Engineer: The target is a YbjN domain-containing protein from Pseudomonas, possibly just one domain of it, and the binder is a nanobody.

Target sequence: MSIKKKKFRSLLASLNYDIDEVEDGVIYFKSENFIYRLIFEGGNNGFVGFGFSVAIDEVDNNVGQQEVERYINSTYKIMKCFYDDAGLVLSCEGFAINDEEFIRLAKFSVASMSYAYAELCEKFPSAV

Starting nanobody: QVQLVESGGGLVQAGGSLRLSCAASGRSVSNRIIGWFRQAQGKEREFVATIVMEPGITYYTNSVKGRFTISRDDATNTVYLQMNSLKPEDTAIYYCAAKKGPRVDDSRTPEAVNYWGQGTQVTVSS

Predicted starting complex, target first:
């Protein structure tokens, strides 16, 4: 396990997130029964991304999906929302050059994505 | 849409082993929670085991922990249930099940399941 991966694992554990580690550059973790991923670049540039994905049954709901994308992308800070072949993706990305900034970004990202998902289930149930 | 095809059921003596397979195909399989439920004659369908397809996180009902192992083959999108130390009370129709992500806690209820397979009979004789 790389030094960077060990550090991020420790920081996520300090937030009481349940850690599942699968691949290089990605840590999967659980908070309040949802699964998230932390994607981190090599080197020490401090750029990280937090992600959350949902499987989608309907392919042809383009209008609803465009509404969801516009709603999330125009309403939430630091969050991207898009649909790909695997379904709905929420992503929060930013720089975190020290432990305090990482913890702040992780907490904000997890809270924002979980809140956004709950809101989408209520307002756009056919698109999620 | 998702299609689930079970295989591997049969008759086995108590203490024996069986391996069930569930071939999953369709949209967003990699983002789903896939697993197994079972239904004994005269009883309600109950949760057995699930796997979160990415990254492969597993959950089990208490009565099968240590005896059953759920796993996946990413190349074929096939989910396996290795059942060891089988008991007569494990006798049931086993159903493969798939749901939307991302909540793992409600994967234990039949009402949260979006897709069911046709089922495969497992009979454990004493």
């Amino acid at each position: 396990m790389s030094i960077k991966k060990k550090k991020f694992r420790s920081l996520l554990a300090s937030l009481n997130y349940d850690i599942d580690e699968v691949e290089d550059g990605v840590i999967y973790f659980k908070s309040e029964n949802f699964i998230y991923r932390l994607i981190f670049e090599g080197g020490n540039n401090g750029f990280v991304g937090f992600g959350f994905s949902v499987a989608i049954d309907e392919v042809d709901n383009n209008v609803g999906q465009q509404e969801v994308e516009r709603y999330i992308n125009s309403t939430y800070k630091i969050m991207k929302c898009f649909y790909d072949d695997a379904g709905l993706v929420l992503s929060c990305e930013g720089f975190a050059i020290n432990d305090e900034e990482f913890i702040r970004l992780a907490k904000f990202s997890v809270a924002s994505m979980s809140y956004a998902y709950a809101e989408l289930c209520e307002k756009f149930p056919s698109a999620v | 849409q998702v299609q689930l095809v079970e295989s591997g059921g049969g008759l086995v003596q108590a203490g024996g082993s069986l391996r069930l397979s569930c071939a999953a195909s369709g949209r967003s399989v990699s983002n789903r929670i896939i697993g197994w439920f079972r239904q004994a004659q005269g009883k309600e369908r109950e949760f057995v085991a699930t796997i979160v397809m990415e990254p492969g996180i597993t959950y089990y009902t208490n009565s099968v922990k240590g005896r059953f192992t759920i796993s996946r083959d990413d190349a074929t999108n096939t989910v396996y249930l290795q059942m060891n130390s089988l008991k007569p009370e494990d006798t049931a129709i086993y159903y493969c099940a798939a749901k939307k992500g991302p909540r793992v806690d409600d994967s234990r209820t039949p009402e949260a399941v979006n897709y069911w397979g046709q089922g495969t009979q497992v009979t454990v004789s004493s």

How does it sit?

Analyst: Every structure and effect on binding here is a computed estimate, and none is measured. Numbering is sequential along each chain, with no antibody scheme. CDR1 lies along the target's 55–57 and 84–86 loop regions, while CDR2 covers target D20, Y28 and I35. In CDR3, P102 nestles against target F34, F52, V54 and Y117, and V104 pairs backbones with target N33. Binder R32, K100 and Y115 converge on target D57.

Engineer: What do N31D, P55N and G101S do together?

Analyst: The mutant is predicted to bind worse, and cannot be placed reliably. In the parent, N31 hydrogen-bonds to the backbone of target A86, P55 rests on target Y28, and G101 only grazes the surface. Aspartate may be unwelcome near target D84 and D85, but no substitution is isolated.

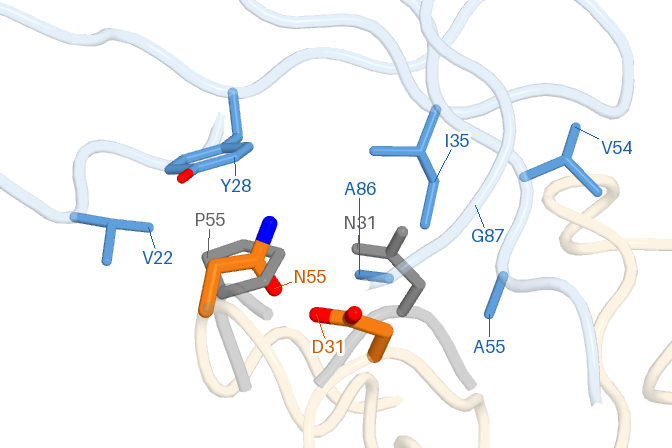
N31D and P55N near target Y28, A55 and A86, with old side chains gray, new ones orange and target residues blue. Only one of the repeated predictions is pictured each time, with dashes for its possible hydrogen bonds; a bond that most other predictions lack is treated as absent in the text.

Engineer: And S30R in CDR1 with V52I in CDR2?

Analyst: That ranks higher and becomes the parent. Serine hardly reached target A86, whereas arginine lies against it and forms salt bridges with target D84 and D85. I52 touches target I35 as valine did. Binder R27 loses its bond to the target D84 backbone, and I57 its contact with I35. Charge pairing plausibly helps, though the substitutions share the credit.

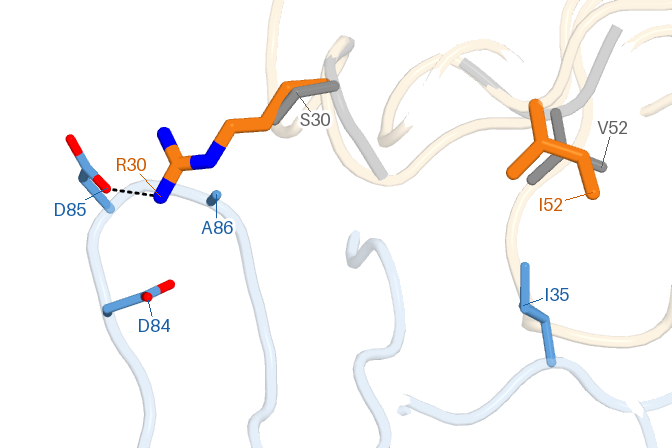
S30R and V52I with target I35, D84, D85 and A86.

Engineer: Suppose we follow with R30K and I52V?

Analyst: The ranking is about level, so the parent stays. Lysine makes no lasting target contact, and valine still meets target I35. Losing the salt bridges costs little here, which cautions against calling them essential.

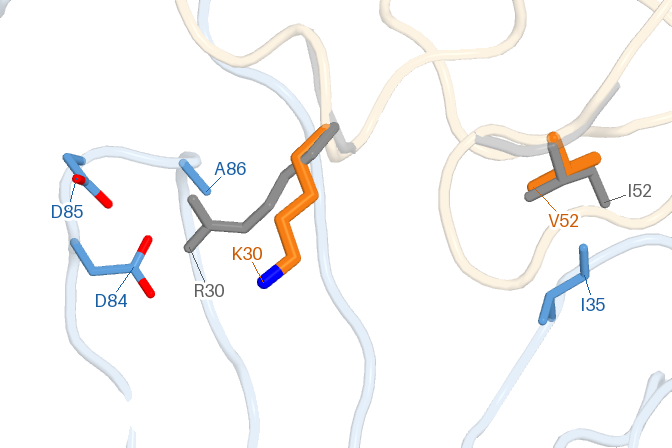
R30K and I52V with target I35, D84, D85 and A86.

Engineer: What about R103Q in CDR3?

Analyst: It is expected to be a much stronger binder, and is carried forward. Arginine touched target F34 without a salt bridge; glutamine touches both F34 and N33. Binder D105 trades its hydrogen bond to N33 for a salt bridge with target K30, V104 also reaches K30, and I57 regains target I35. Shedding an unpaired positive charge may let the loop settle better.

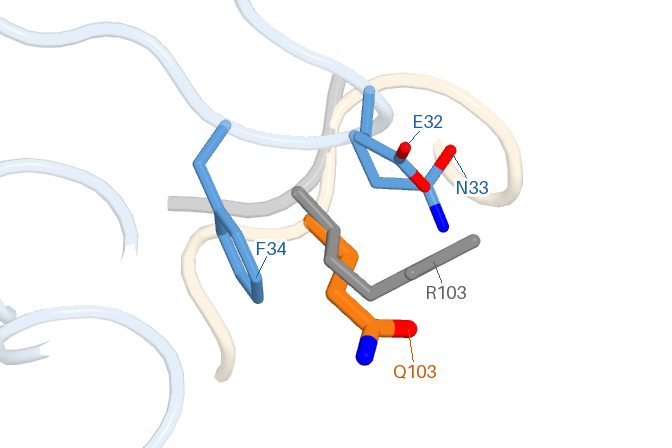
R103Q beside target E32, N33 and F34.

Engineer: How does I57G fare in CDR2?

Analyst: It is predicted to destabilize the complex greatly, leaving no dependable pose. Isoleucine lay against target D20 and I35, and glycine has no side chain to replace it. In this parent, that packing or the loop's stiffness seems to matter.

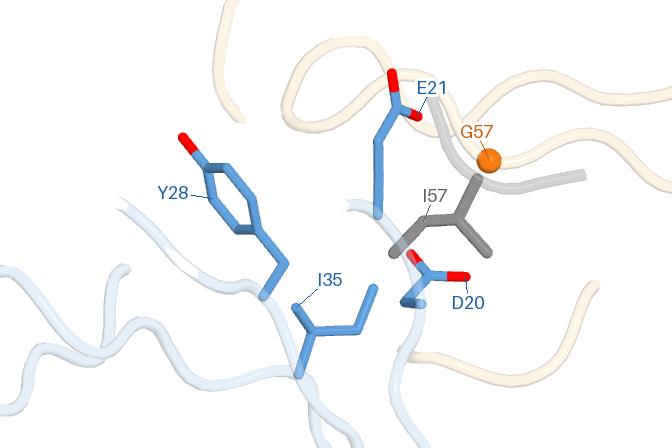
I57G near target D20, E21, Y28 and I35.

Engineer: Take S28E, E54Y and V104H, one in each CDR.

Analyst: The combination ranks far lower, with its placement uncertain. S28 had bonded to the backbone of target I56 and A86, E54 to target Y28, and V104 fitted against target K30, N33 and I35. Tyrosine removes a like charge near target E23, but all three side chains grow, so crowding is one possibility.

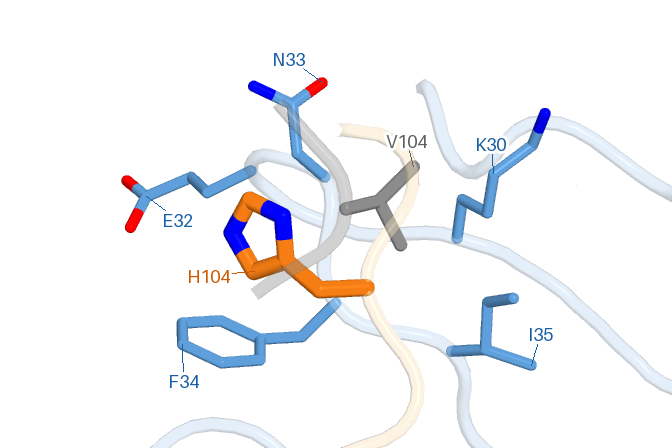
V104H among target K30, N33, F34 and I35.

Engineer: What happens with D105N?

Analyst: Predicted binding is essentially unchanged, and the parent stays. The salt bridge to target K30 gives way to hydrogen bonds with K30 and N33. A neutral polar group apparently serves as well as a charge.

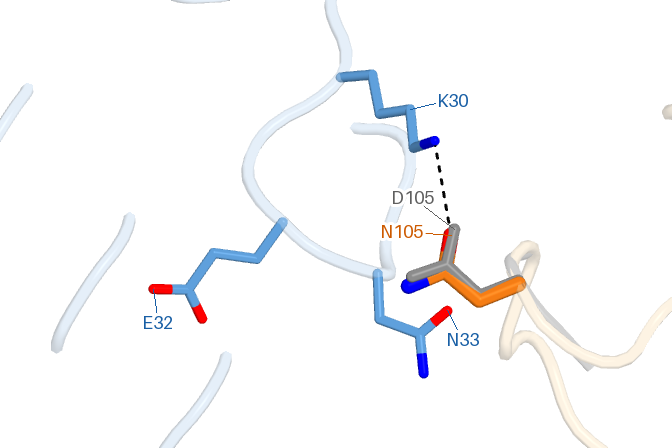
D105N beside target K30, E32 and N33.

Engineer: How about P55S, I57G and K99G together?

Analyst: This mutant is predicted to bind better and becomes the parent. Proline touched target E21 and Y28; serine keeps Y28 and hydrogen-bonds to target D20, which G57 only brushes. Position 99 has no stable contact either way. Binder E54 gains a salt bridge with target R37, and K100 and P102 gain bonds to the backbone of target A55 and I35, respectively. S28 and R32 lose bonds to the target backbone. Since I57G alone ranked far lower, its effect seems to depend on its companions, perhaps through reshaped loops.

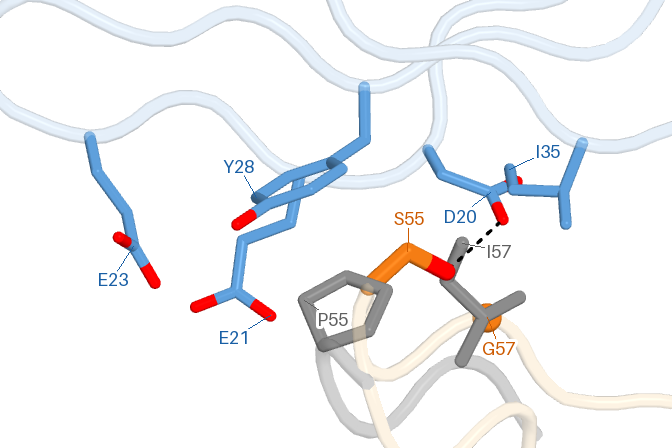
P55S and I57G near target D20, E21, Y28 and I35.

Engineer: What comes of R30K, G101L and Q103R?

Analyst: They are computed to be strongly unfavorable. Lysine keeps the salt bridge to target D84 but not D85, leucine presses on target I35 where glycine scarcely touched, and arginine still meets target F34. Binder K100 loses a bond to target A55, and V104 and D105 lose backbone bonds to target N33, although D105 gains another bond there. Undoing R103Q is a natural suspect, but leucine could also displace the loop.

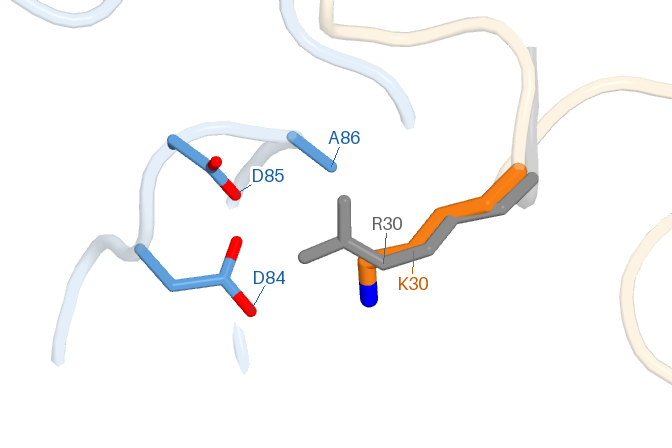
R30K beside target D84, D85 and A86.

Engineer: And N31L with S55I?

Analyst: A much weaker binder is expected, with no trustworthy pose. N31 bonded to the backbone of target A86, and S55 to target D20. Hydrocarbon side chains cannot hydrogen-bond, so either loss could contribute.

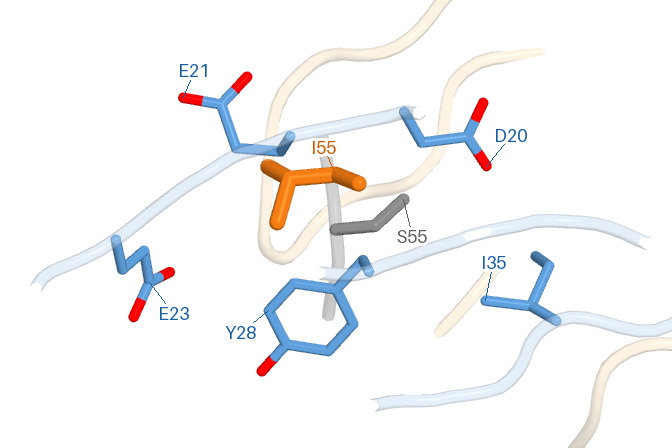
S55I near target D20, E21, Y28 and I35.

Engineer: Where do S28T, G101D and Q103M land?

Analyst: They rank far below the parent, and the binding position is unresolved. S28 had bonded to target D57, G101 skimmed target I35, and Q103 lay against target F34. Aspartate beside nonpolar I35 could be costly, though the effects cannot be separated.

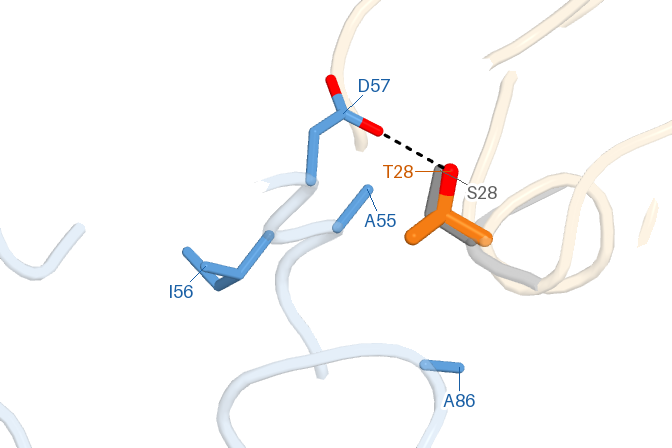
S28T near target A55, I56, D57 and A86.

Engineer: What does D105N do in the current parent?

Analyst: It ranks about the same and is not kept. Aspartate touched target N33 and bonded to it through the backbone, while asparagine makes only glancing contact. This position appears tolerant of the exchange.

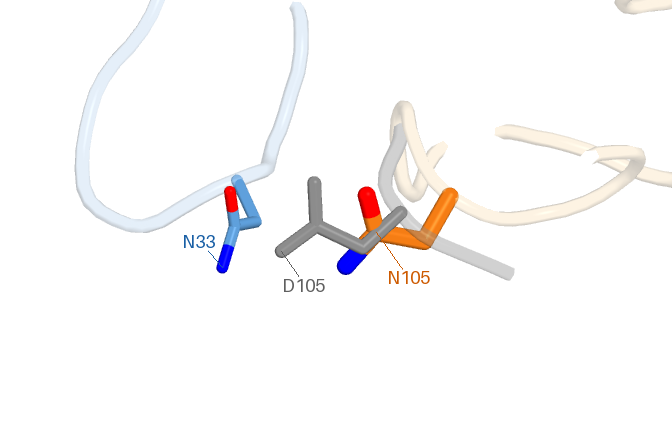
D105N beside target N33.

Engineer: And T109E, further along CDR3?

Analyst: The substitution is computed to be neutral, so the parent stands. Neither side chain holds a contact with the target, which probably explains the indifference.

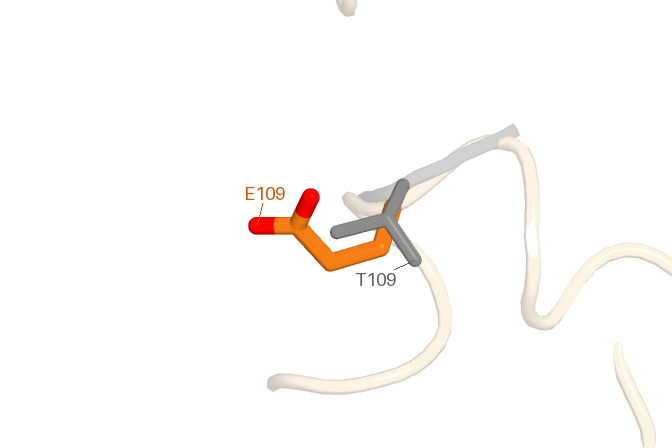
T109E, with no target residue close enough to draw.

Engineer: What about S55Q with Y115G?

Analyst: The pair is predicted to bind far worse. Glutamine preserves serine's contacts with target D20 and Y28 and adds E21, but glycine abandons tyrosine's hydrogen bond and packing with target D57. Binder K100 and V104 lose bonds to target A55 and N33, and new contacts from E54 to target Y28 and V104 to target I35 do not compensate. The missing tyrosine is a plausible cause, though it is not tested alone.

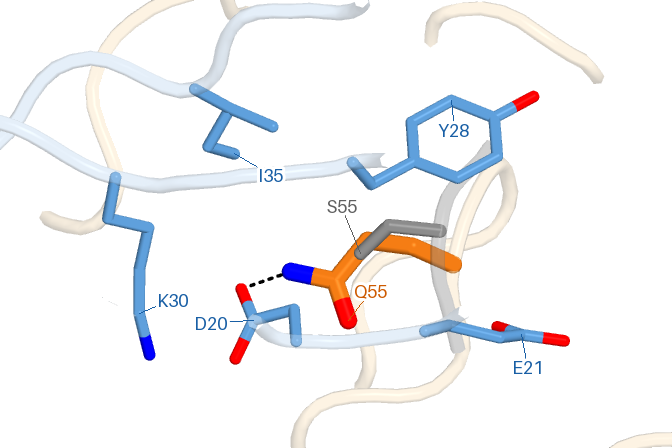
S55Q near target D20, E21, Y28 and I35.

Engineer: How do R27L, S55T and G57N turn out?

Analyst: They are predicted to destabilize the complex severely, and no pose is convincing. R27 only skirted target D85 and A86, S55 bonded to target D20, and G57 sat at its edge. Threonine retains a hydroxyl, so these contacts do not readily explain so large a drop.

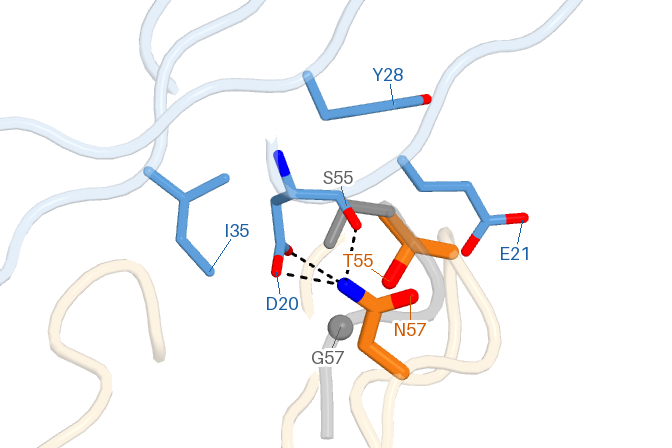
S55T and G57N near target D20, E21, Y28 and I35.

Engineer: Which design is best overall?

Analyst: The one carrying S30R, V52I, P55S, I57G, K99G and R103Q. It ranks far above the start, with moderate confidence in its predicted interface.

Final nanobody: QVQLVESGGGLVQAGGSLRLSCAASGRSVRNRIIGWFRQAQGKEREFVATIIMESGGTYYTNSVKGRFTISRDDATNTVYLQMNSLKPEDTAIYYCAAGKGPQVDDSRTPEAVNYWGQGTQVTVSS

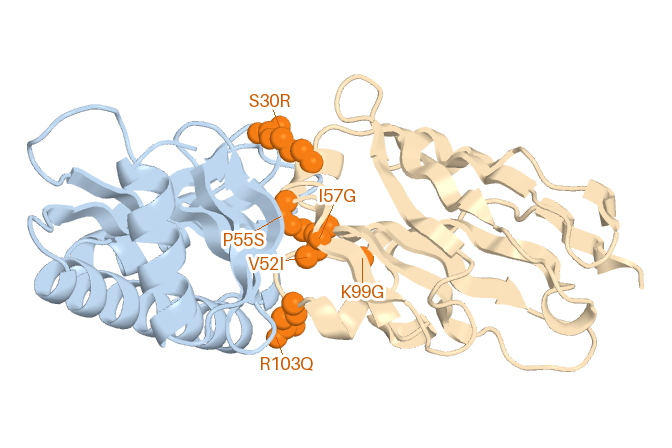
The final complex, with the target pale blue, the binder pale orange and side chains that differ from the start as orange spheres.

Engineer: So what does this target want from a binder?

Analyst: The predictions favor a CDR3 that bonds to the backbone of target N33, I35 and A55, with P102 against the nonpolar patch of F34, F52, V54 and Y117. Neutral glutamine over arginine at binder 103 is the clearest single gain.

Around that, the favored design offers the target's acidic residues positive charges or hydrogen-bond donors: binder S28, R32 and Y115 for D57, S55 for D20, and R30 for D84 and D85, though those last bridges may be dispensable. Binder N31 bonds to target A86, E54 pairs with target R37, and nonpolar I52 covers target I35. Binder 105 accepts aspartate or asparagine, and 109 tolerates glutamate.

The predictions argue against I57G without its accompanying substitutions. Replacing N31, enlarging G101 or S55, and removing Y115 also look risky, although that evidence comes only from combined substitutions.